# Side-chain replacements in a minibinder against a DUF7689 protein

The target was a DUF7689 domain-containing protein from Chloroflexota, possibly one domain of a longer chain, and the binder was a 71-residue helical miniprotein. All structures and binding effects here were predicted, not measured, and could be mistaken.

Target sequence: MDSQRERYFPNLIRGQYQDTSSEDPFYNCIAWSVGDESRWWQPSGRAEHYWPPGFPIDDYSVNTLVAVFQQFGFELCETADLDQGYEKIAVYASPDRDYAHTARQLVDGRWASKMGEWEDIEHDTVDVLEGQTYGTAQTFLHRPTDGE

Starting binder: RRRRETAYEVAYELWKAYLRERGLDVRDFLIFTDAQLAEFAAWLKAQLREHGFDMSDAEIRRLHKYIRNQL

Folding the sequences together gives this model.
């Protein structure tokens, strides 16, 4: 694992995260949050990127991302707490309210993150990845888990 | 649009060249200060004009978001 990653994520502490899988360039954290492992979701307007119809290109705002997730059955919730019977995502955003990252909550309450083209990680809390790179995790959404 | 696609491709290569010339990792872009981002934005706009793309400040800001979200 590249130890330089702590330069970009200052709250990484040995023992508070675990690398899980090699990076996969075919999908990103947003795609993965809705269960899509085949496409890179980004509102770029480029042919290789997907963005749901009806949502504007070049709009990286948290509000639009929330609306996209709501179309996939997610609803806003107030905390990072584990809610039994729900799957949860956290949205990281810069102070200007553009999103930078999403993480999925694991069944034990820890979090999993697909970090662009870096290796995937599992991390104990959302604050582990907070900082200048991703901003802060101030928006949470949840939906009932499949099979419920 | 093919013209938008070409402009984005040129901007992305220019961005990599900018970092390489300064001995920086591409991921260092994620921790640029506001001053560093402003300097890069001005440089990028001028370089794109030399490649035939006369972009507004708003278009340059959209390119920044595009690049950042590739990382």
């Amino acid at each position: 694992m590249d130890s330089q990653r702590e330069r970009y994520f200052p709250n990484l502490i040995r023992g508070q995260y675990q690398d899980t899988s090699s990076e996969d360039p075919f999908y990103n954290c947003i795609a993965w949050s809705v269960g899509d492992e085949s496409r890179w979701w980004q509102p770029s307007g480029r042919a290789e990127h997907y963005w749901p119809p009806g949502f504007p290109i070049d709009d990286y705002s948290v509000n639009t991302l929330v609306a996209v997730f709501q179309q996939f059955g997610f609803e806003l919730c107030e905390t990072a707490d584990l809610d039994q019977g729900y799957e949860k995502i956290a949205v990281y955003a810069s102070p200007d309210r553009d999103y930078a990252h999403t993480a999925r909550q694991l069944v034990d309450g820890r979090w999993a993150s697909k970090m662009g083209e870096w290796e995937d990680i599992e991390h104990d809390t959302v604050d582990v990845l907070e900082g200048q790179t991703y901003g802060t995790a101030q928006t949470f959404l949840h939906r009932p888990t499949d099979g419920e | 649009r093919r013209r938008r696609e070409t402009a984005y491709e040129v901007a992305y290569e220019l961005w990599k060249a900018y970092l390489r010339e300064r001995g920086l990792d591409v991921r260092d872009f994620l921790i640029f200060t506001d001053a560093q981002l402003a300097e890069f934005a001005a440089w990028l706009k001028a370089q794109l004009r030399e490649h035939g793309f006369d972009m507004s400040d708003a278009e340059i800001r959209r390119l920044h978001k595009y690049i950042r979200n590739q990382l």

The site was mostly loops. It included the target's stretch from Gln42 to His49, Asp58 and Tyr60, Asp98, Trp118, and Gln132 and Thr133, with Arg7 and Tyr8 contributed by a helix. The binder met it with helices 1, 2 and 4. Each design was made from the best one so far, the incumbent, and compared with it.

## Trp15Phe, Leu37Glu and Arg68Lys

In terms of predicted binding, Trp15Phe, Leu37Glu and Arg68Lys together made the binder superior to the starting design. Positions 15 and 37 had no steady target contact before or after. Arg68, in helix 4, had hydrogen-bonded to the backbone of target Gln132 and Thr133, which lysine did not do. Elsewhere, binder Arg4 gained packing on target Gly45, and binder Glu5 no longer lay near the like-charged target Glu48, although binder Ile31 left target Arg7. No single replacement could take the credit, and all three were carried forward in the new incumbent.

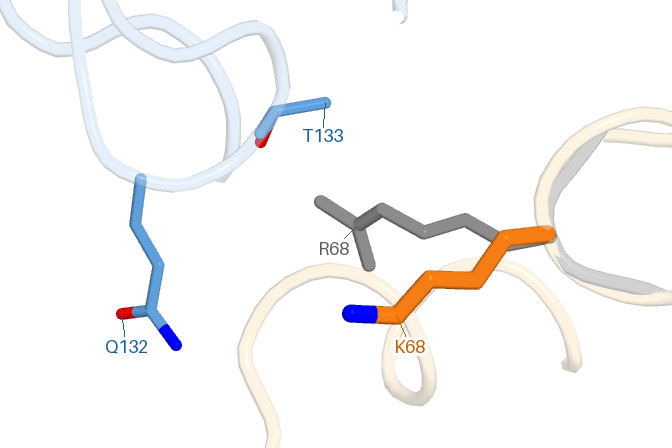
Arg68Lys beside target Gln132 and Thr133, with the old side chain in gray, the new one in orange and target residues in blue. Dashes in these pictures mark polar contacts in a single prediction; the discussion ignores those that don't recur across predictions.

## Leu19Met

The computed outcome of Leu19Met for engagement of the target was a loss. Neither side chain at this helix 1 position touched the target consistently, and only the packing of binder Arg4 on target Gly45 disappeared. The contacts explained little, and leucine stayed.

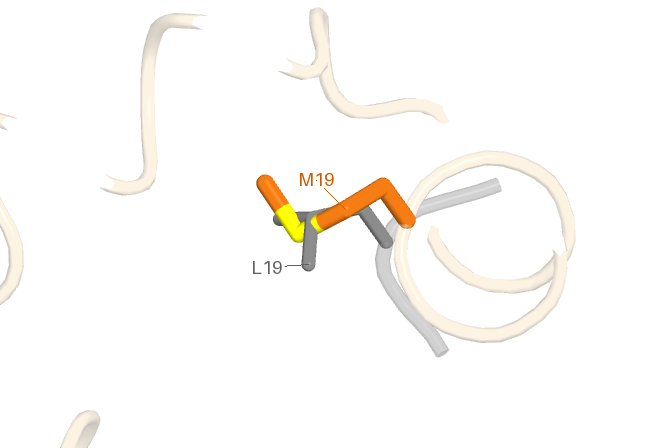
Leu19Met, with no target residue near enough to draw.

## Met55Gly, Arg62Ile and Asn69Phe

The binder with Met55Gly, Arg62Ile and Asn69Phe was expected to bind far less avidly than the incumbent. Loop position 55 stayed clear of the target, and Ile62 lay against target Asp58 as arginine had. Phe69 kept the asparagine's packing on target Gln42 and Tyr60 and also reached Ile30, Tyr99 and Ala100. In helix 1, binder Arg4 let go of target Ser44 and Gly45, while binder Tyr8 engaged Ser44 and Asp58. The larger ring may have shifted the fit, or glycine loosened the loop, but the effects were inseparable and the design was dropped.

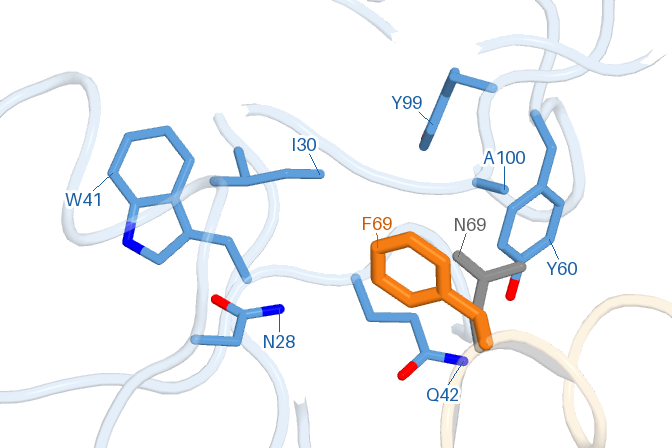
Asn69Phe among target Ile30, Gln42, Tyr60, Tyr99 and Ala100.

## His64Ile

Binding-wise, the His64Ile variant was predicted to be impaired. This helix 4 position made no lasting target contact with either residue, and again only the contact between binder Arg4 and target Gly45 went. The interface offered no clear cause, and histidine was retained.

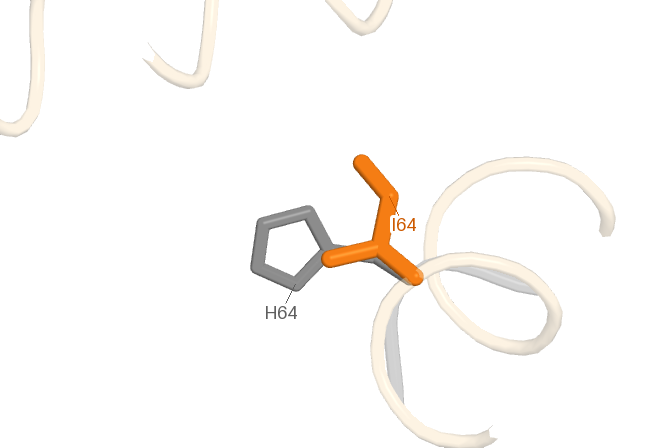
His64Ile, with no target residue within drawing range.

## Leu71Arg

The Leu71Arg variant bound much less strongly, by prediction. The binder's terminal leucine had only grazed target Gly116 and Glu117. Arginine brushed Trp40 and Met115 as well, but formed no salt bridge with Glu117. Next door, binder Gln70 lost its hydrogen bond to target His49, and binder Arg4 again left target Gly45. The long, charged side chain may have unsettled the end of helix 4, and it was not kept.

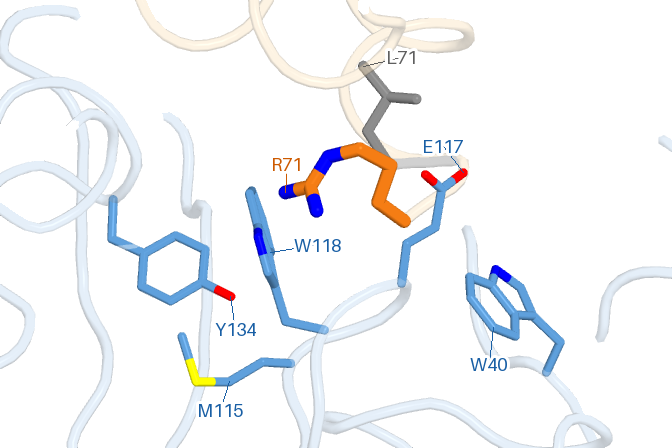
Leu71Arg near target Trp40, Met115, Glu117 and Trp118.

## Arg4Tyr, Arg27His and Leu30Phe

In the models, the variant with Arg4Tyr, Arg27His and Leu30Phe looked like a worse binder than the incumbent. Binder Arg4 had formed a salt bridge with target Asp58 and a hydrogen bond to the Ser44 backbone. Tyrosine held no steady contact, and neighboring binder Glu5 lost its hold on target Arg46 and Ala47.

In helix 2, His27 still lay against target Tyr8 and Trp118, while Phe30 kept Trp118 and Thr133 and added a backbone hydrogen bond to Gln132. New bonds from binder Tyr8 and Leu71 did not rescue the design. The weakened helix 1 contacts were a plausible cause, though not an isolated one, and the incumbent stood.

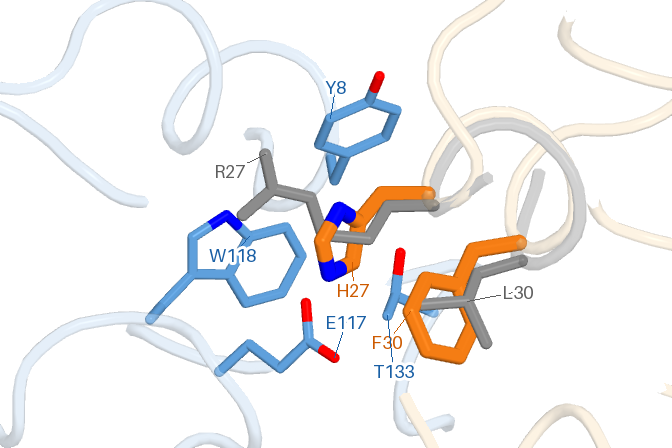
Leu30Phe and Arg27His beside target Tyr8, Glu117, Trp118 and Thr133.

## Asp28Asn

For target binding, Asp28Asn was predicted to leave the binder inferior to the incumbent. This helix 2 aspartate had paired with target Arg7 and both packed against and hydrogen-bonded to target Tyr8. Asparagine, similar in shape but neutral, kept hydrogen bonding to that tyrosine but lost the salt bridge and the packing, and binder Arg27 also came off the ring. The charge seemed to matter, and aspartate remained.

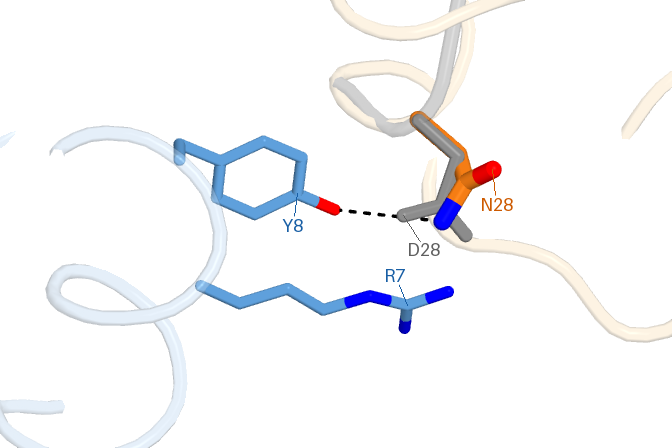
Asp28Asn facing target Arg7 and Tyr8.

## Arg4Met, Arg27Ala and Leu30Ile

The modelled outcome of Arg4Met, Arg27Ala and Leu30Ile was a large loss. The binder could not be placed on the target with confidence, so there were no new contacts to interpret. Methionine lacked the charge to pair with target Asp58, and alanine had little surface to offer target Tyr8 and Trp118. Disturbing helices 1 and 2 together may have left too little to hold the binder, and the set was discarded.

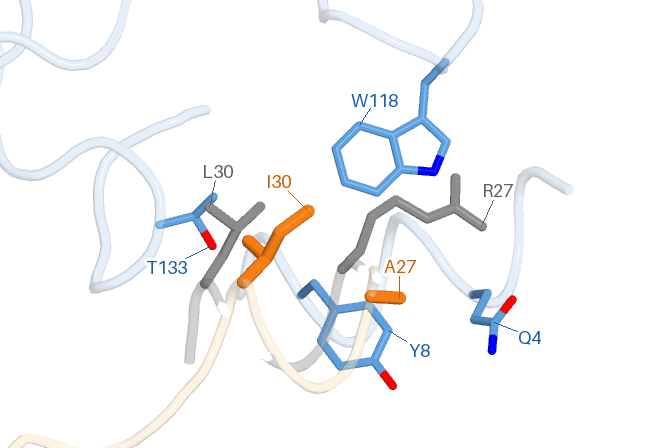
Arg27Ala and Leu30Ile with target Gln4, Tyr8, Trp118 and Thr133.

## Leu30Val

The binder with Leu30Val was expected to bind less avidly than the incumbent. Leucine had spanned target Trp118 and Thr133, whereas valine, a carbon shorter, touched only the threonine. Nothing else changed among the contacts, which suggested that reaching the indole ring was worthwhile. Leucine stayed.

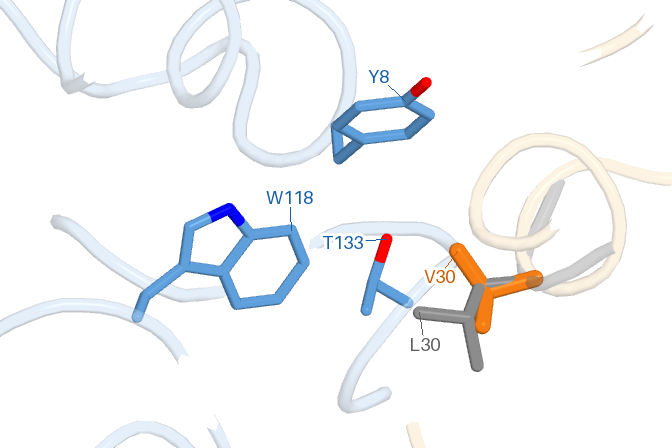
Leu30Val near target Tyr8, Trp118 and Thr133.

## Leu30Phe, Asn69Glu and Leu71Phe

Predicted binding was severely impaired in the variant with Leu30Phe, Asn69Glu and Leu71Phe. Locally, little looked amiss. Phe30 preserved the leucine's contacts, Glu69 retained target Gln42 and Tyr60 with an added backbone hydrogen bond to Gln42, and Phe71 packed and hydrogen-bonded at target Glu117. Binder Tyr8, Val26 and Ile31 gained contacts too, but binder Glu5 lost its packing and salt bridge with target Arg46. That loss, or the new charge at position 69, may have outweighed the additions. None of the three was kept.

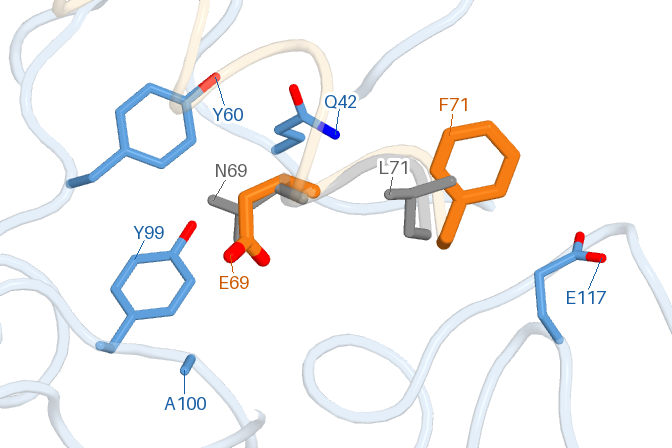
Asn69Glu and Leu71Phe with target Gln42, Tyr60, Tyr99, Ala100 and Glu117.

## Tyr8Glu, Leu30Ala and Lys65Met

The variant with Tyr8Glu, Leu30Ala and Lys65Met was computed to bind far less strongly. Binder Tyr8 had rested on target Arg46, whereas glutamate put a negative charge near target Asp58. Ala30, like valine, fell short of target Trp118. Met65 preserved the lysine's packing on target Tyr60 and Asp98 but not its salt bridge to Asp98. Binder Arg4 and Glu5 also shed contacts, and new salt bridges from binder Arg61 to target Asp96 and Asp98 did not compensate. Any of the replacements could have contributed, and the design was set aside.

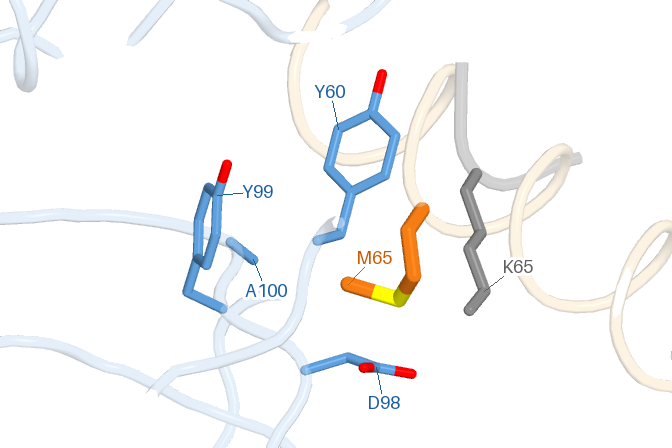
Lys65Met beside target Tyr60, Asp98, Tyr99 and Ala100.

## Arg4Ser, Arg27Gln and Asn69Trp

With Arg4Ser, Arg27Gln and Asn69Trp, the variant looked in prediction like a much worse binder than the incumbent. No reliable bound arrangement emerged. Both arginines had given way to shorter, neutral residues, while a bulky indole replaced the small amide that had sat against target Gln42 and Tyr60. All three contacting helices were altered, so the cause could not be located, and the incumbent was unchanged.

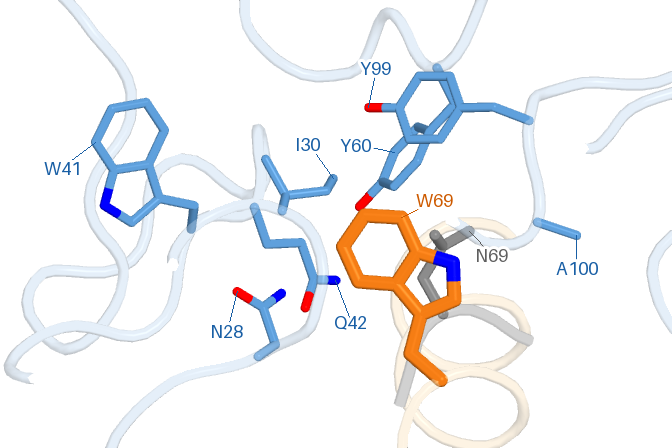
Asn69Trp among target Ile30, Trp41, Gln42, Tyr60 and Tyr99.

## Arg4Gln

In terms of expected binding, Arg4Gln made the binder far inferior to the incumbent. Glutamine kept none of the arginine's contacts with target Ser44, Gly45 and Asp58. Binder Glu5 also lost its salt bridge to target Arg46, and binder Lys65 its packing on target Asp98. As a lone replacement, this suggested that arginine's reach and charge anchored helix 1, consistent with every other variant at this position. Arginine was retained.

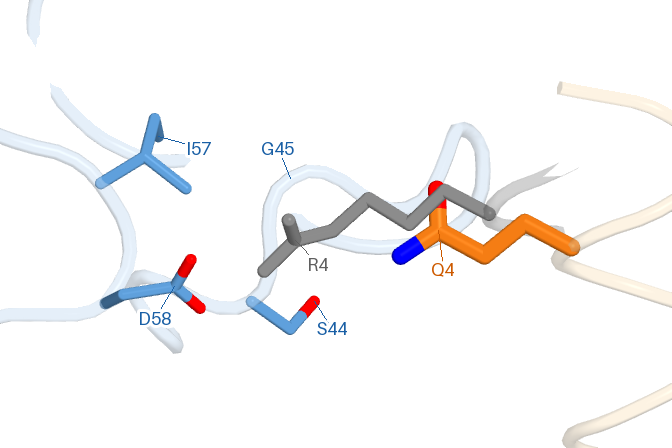
Arg4Gln opposite target Ser44, Gly45, Ile57 and Asp58.

## Arg4Thr, Arg27Ala and Tyr66Phe

For engagement of the target, Arg4Thr, Arg27Ala and Tyr66Phe brought a large predicted loss. Once more the binder's position was too uncertain to read. Binder Tyr66, in helix 4, had packed against target Gln42, Ser44, Arg46 and His49 and hydrogen-bonded to Gln42 and Arg46. Phenylalanine removed its hydroxyl, but with both arginines also gone, the worth of that group remained unknown. The design was dropped.

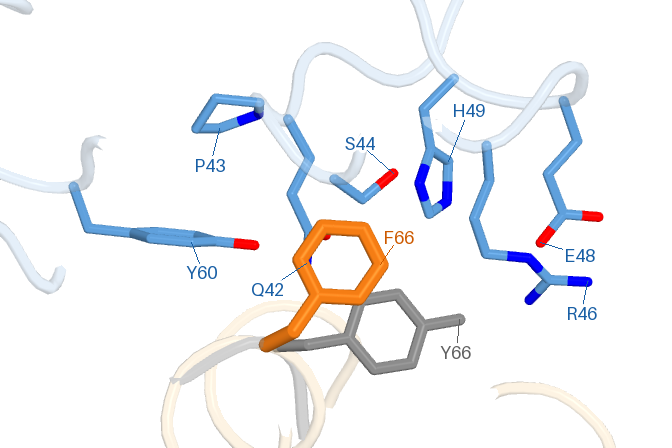
Tyr66Phe, laid onto the earlier design's pose, with target Gln42, Ser44, Arg46, His49 and Tyr60.

## Ile31Ser

The binder with Ile31Ser was predicted to bind much less avidly than the incumbent. This helix 2 isoleucine had packed on target Tyr8 and Gln132, with a backbone hydrogen bond to the latter. Serine traded all that for a hydrogen bond to target Thr133. Binder Phe32 lost its own backbone bond to Gln132, and binder Arg4 and Lys65 lost some packing. Nonpolar bulk apparently helped seat this end of the helix, and isoleucine stayed.

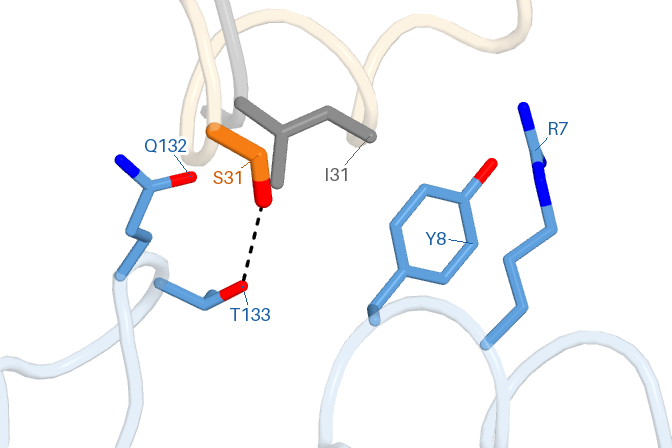
Ile31Ser near target Arg7, Tyr8, Gln132 and Thr133.

## Asn69Val

Binding-wise, the Asn69Val variant was heavily impaired in the model. Valine met target Gln42 and Tyr60 just as asparagine had, and only binder Arg4's packing on target Gly45 vanished. The contacts did not account for so large a drop. The spot may have suited a small neutral amide better than a branched hydrocarbon, and asparagine was kept.

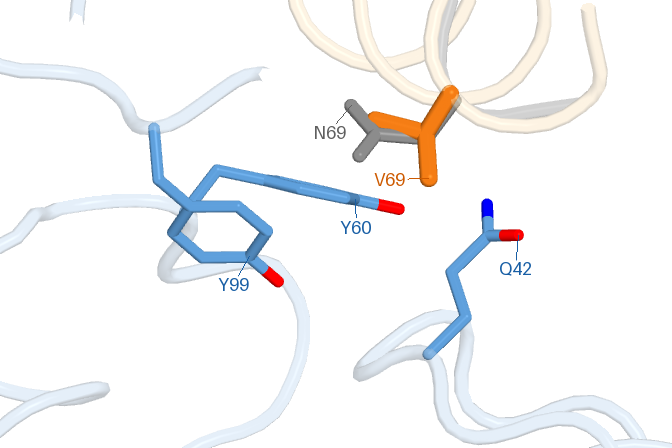
Asn69Val against target Gln42, Tyr60 and Tyr99.

## Arg27Tyr

The Arg27Tyr variant was expected to bind far less strongly. Tyrosine preserved the packing on target Tyr8 and Trp118 and added a hydrogen bond to the Glu117 backbone, while binder Asn69 gained one to target Tyr99. Binder Leu30, however, came away from Trp118. Arginine's flexible, cationic side chain may have suited this aromatic pair better than a rigid ring, and it remained in place.

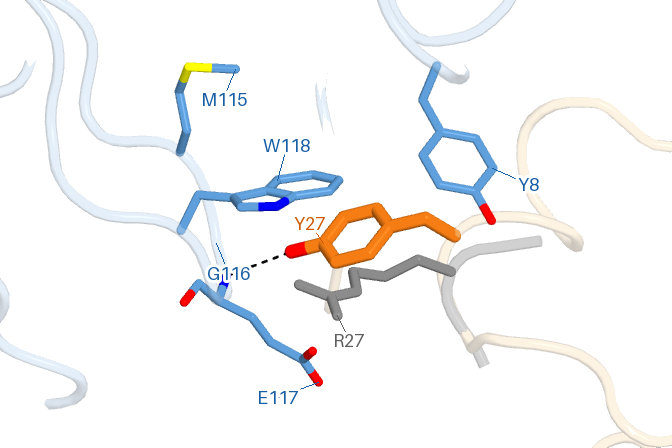
Arg27Tyr beside target Tyr8, Gly116, Glu117 and Trp118.

## Arg62Ile

By prediction, the Arg62Ile variant looked like a better binder than the incumbent. Both side chains packed on target Asp58, and no other contact changed, so the gain had no obvious source. The salt bridge Arg62 had made in the starting design was not evident in the incumbent, which perhaps left little need for a charge there. This design became the incumbent. Its result also suggested that the earlier loss with Met55Gly, Arg62Ile and Asn69Phe involved one or both of the other replacements.

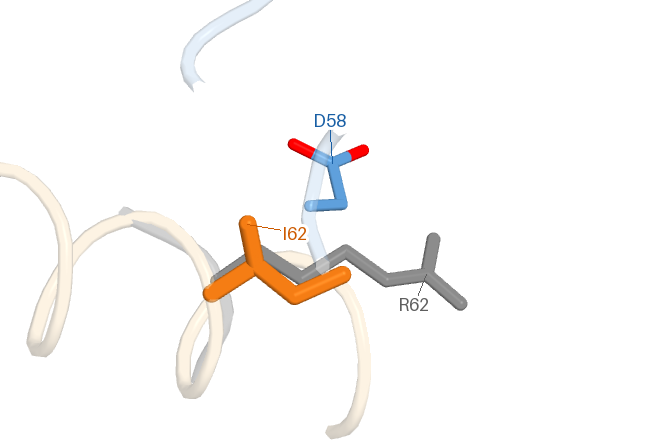
Arg62Ile next to target Asp58.

## Asn69Ile

In terms of modelled binding, Asn69Ile left the binder inferior to the new incumbent. Isoleucine kept target Gln42 and Tyr60 and extended to Tyr99 and Ala100, and binder Tyr8 gained a hydrogen bond to target Asp58. Yet binder Glu5 lost its salt bridge to target Arg46, and binder Leu30 its packing on target Trp118. Extra local contact seemed to come at the expense of the wider fit, so asparagine stayed.

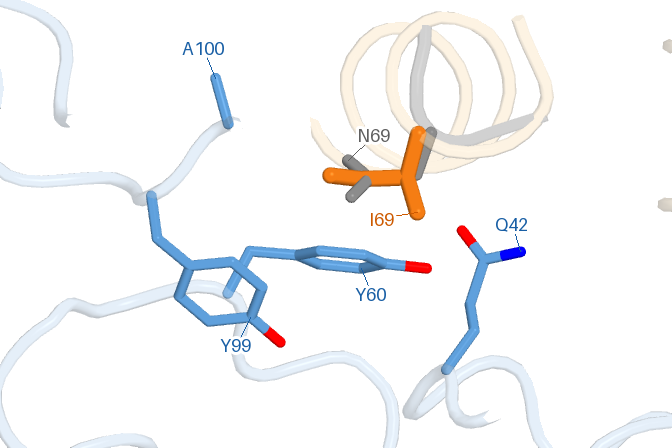
Asn69Ile among target Gln42, Tyr60, Tyr99 and Ala100.

## The resulting binder

The best design overall carried Trp15Phe, Leu37Glu, Arg62Ile and Arg68Lys. It was predicted to bind far better than the starting design, with a confidently modelled interface.

Final binder: RRRRETAYEVAYELFKAYLRERGLDVRDFLIFTDAQEAEFAAWLKAQLREHGFDMSDAEIRILHKYIKNQL

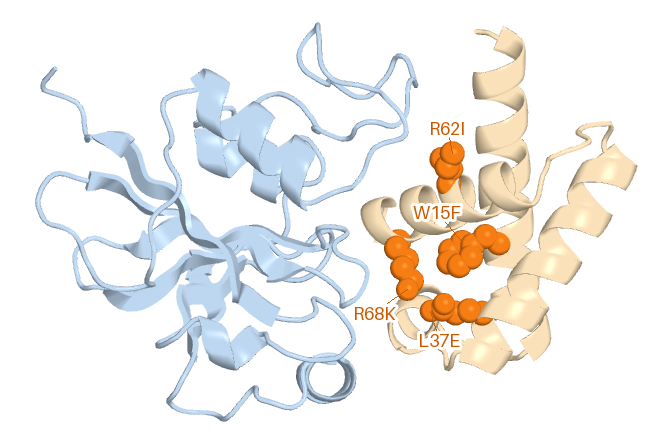
The whole final complex, with the target in pale blue, the binder in pale orange and side chains that differ from the start as orange spheres.

## What this target wanted from a binder

In helix 1, the predictions favored arginine at position 4, reaching target Asp58 and the Ser44 backbone. Beside it, binder Glu5 and Glu9 paired with target Arg46 and binder Tyr8 packed against it, although none of these was tested alone.

In helix 2, they favored arginine at 27 against target Tyr8 and Trp118, a negative charge at 28 for target Arg7, a leucine at 30 long enough to reach Trp118, and isoleucine's nonpolar bulk at 31 against target Tyr8 and Gln132.

In helix 4, isoleucine was preferred to arginine at 62, and asparagine to everything tried at 69. Binder Lys65 paired with target Asp98, Tyr66 lay along the target's Gln42 to His49 loop, and Gln70 hydrogen-bonded to His49, but their individual worth was not established.

The predictions argued against neutralizing position 4 or 28, shrinking 30 or 31, putting tyrosine at 27 or hydrophobic bulk at 69, and ending the chain in arginine. Even replacements without target contact, at 19 and 64, carried a predicted cost, and added local contacts often came with losses elsewhere in the interface.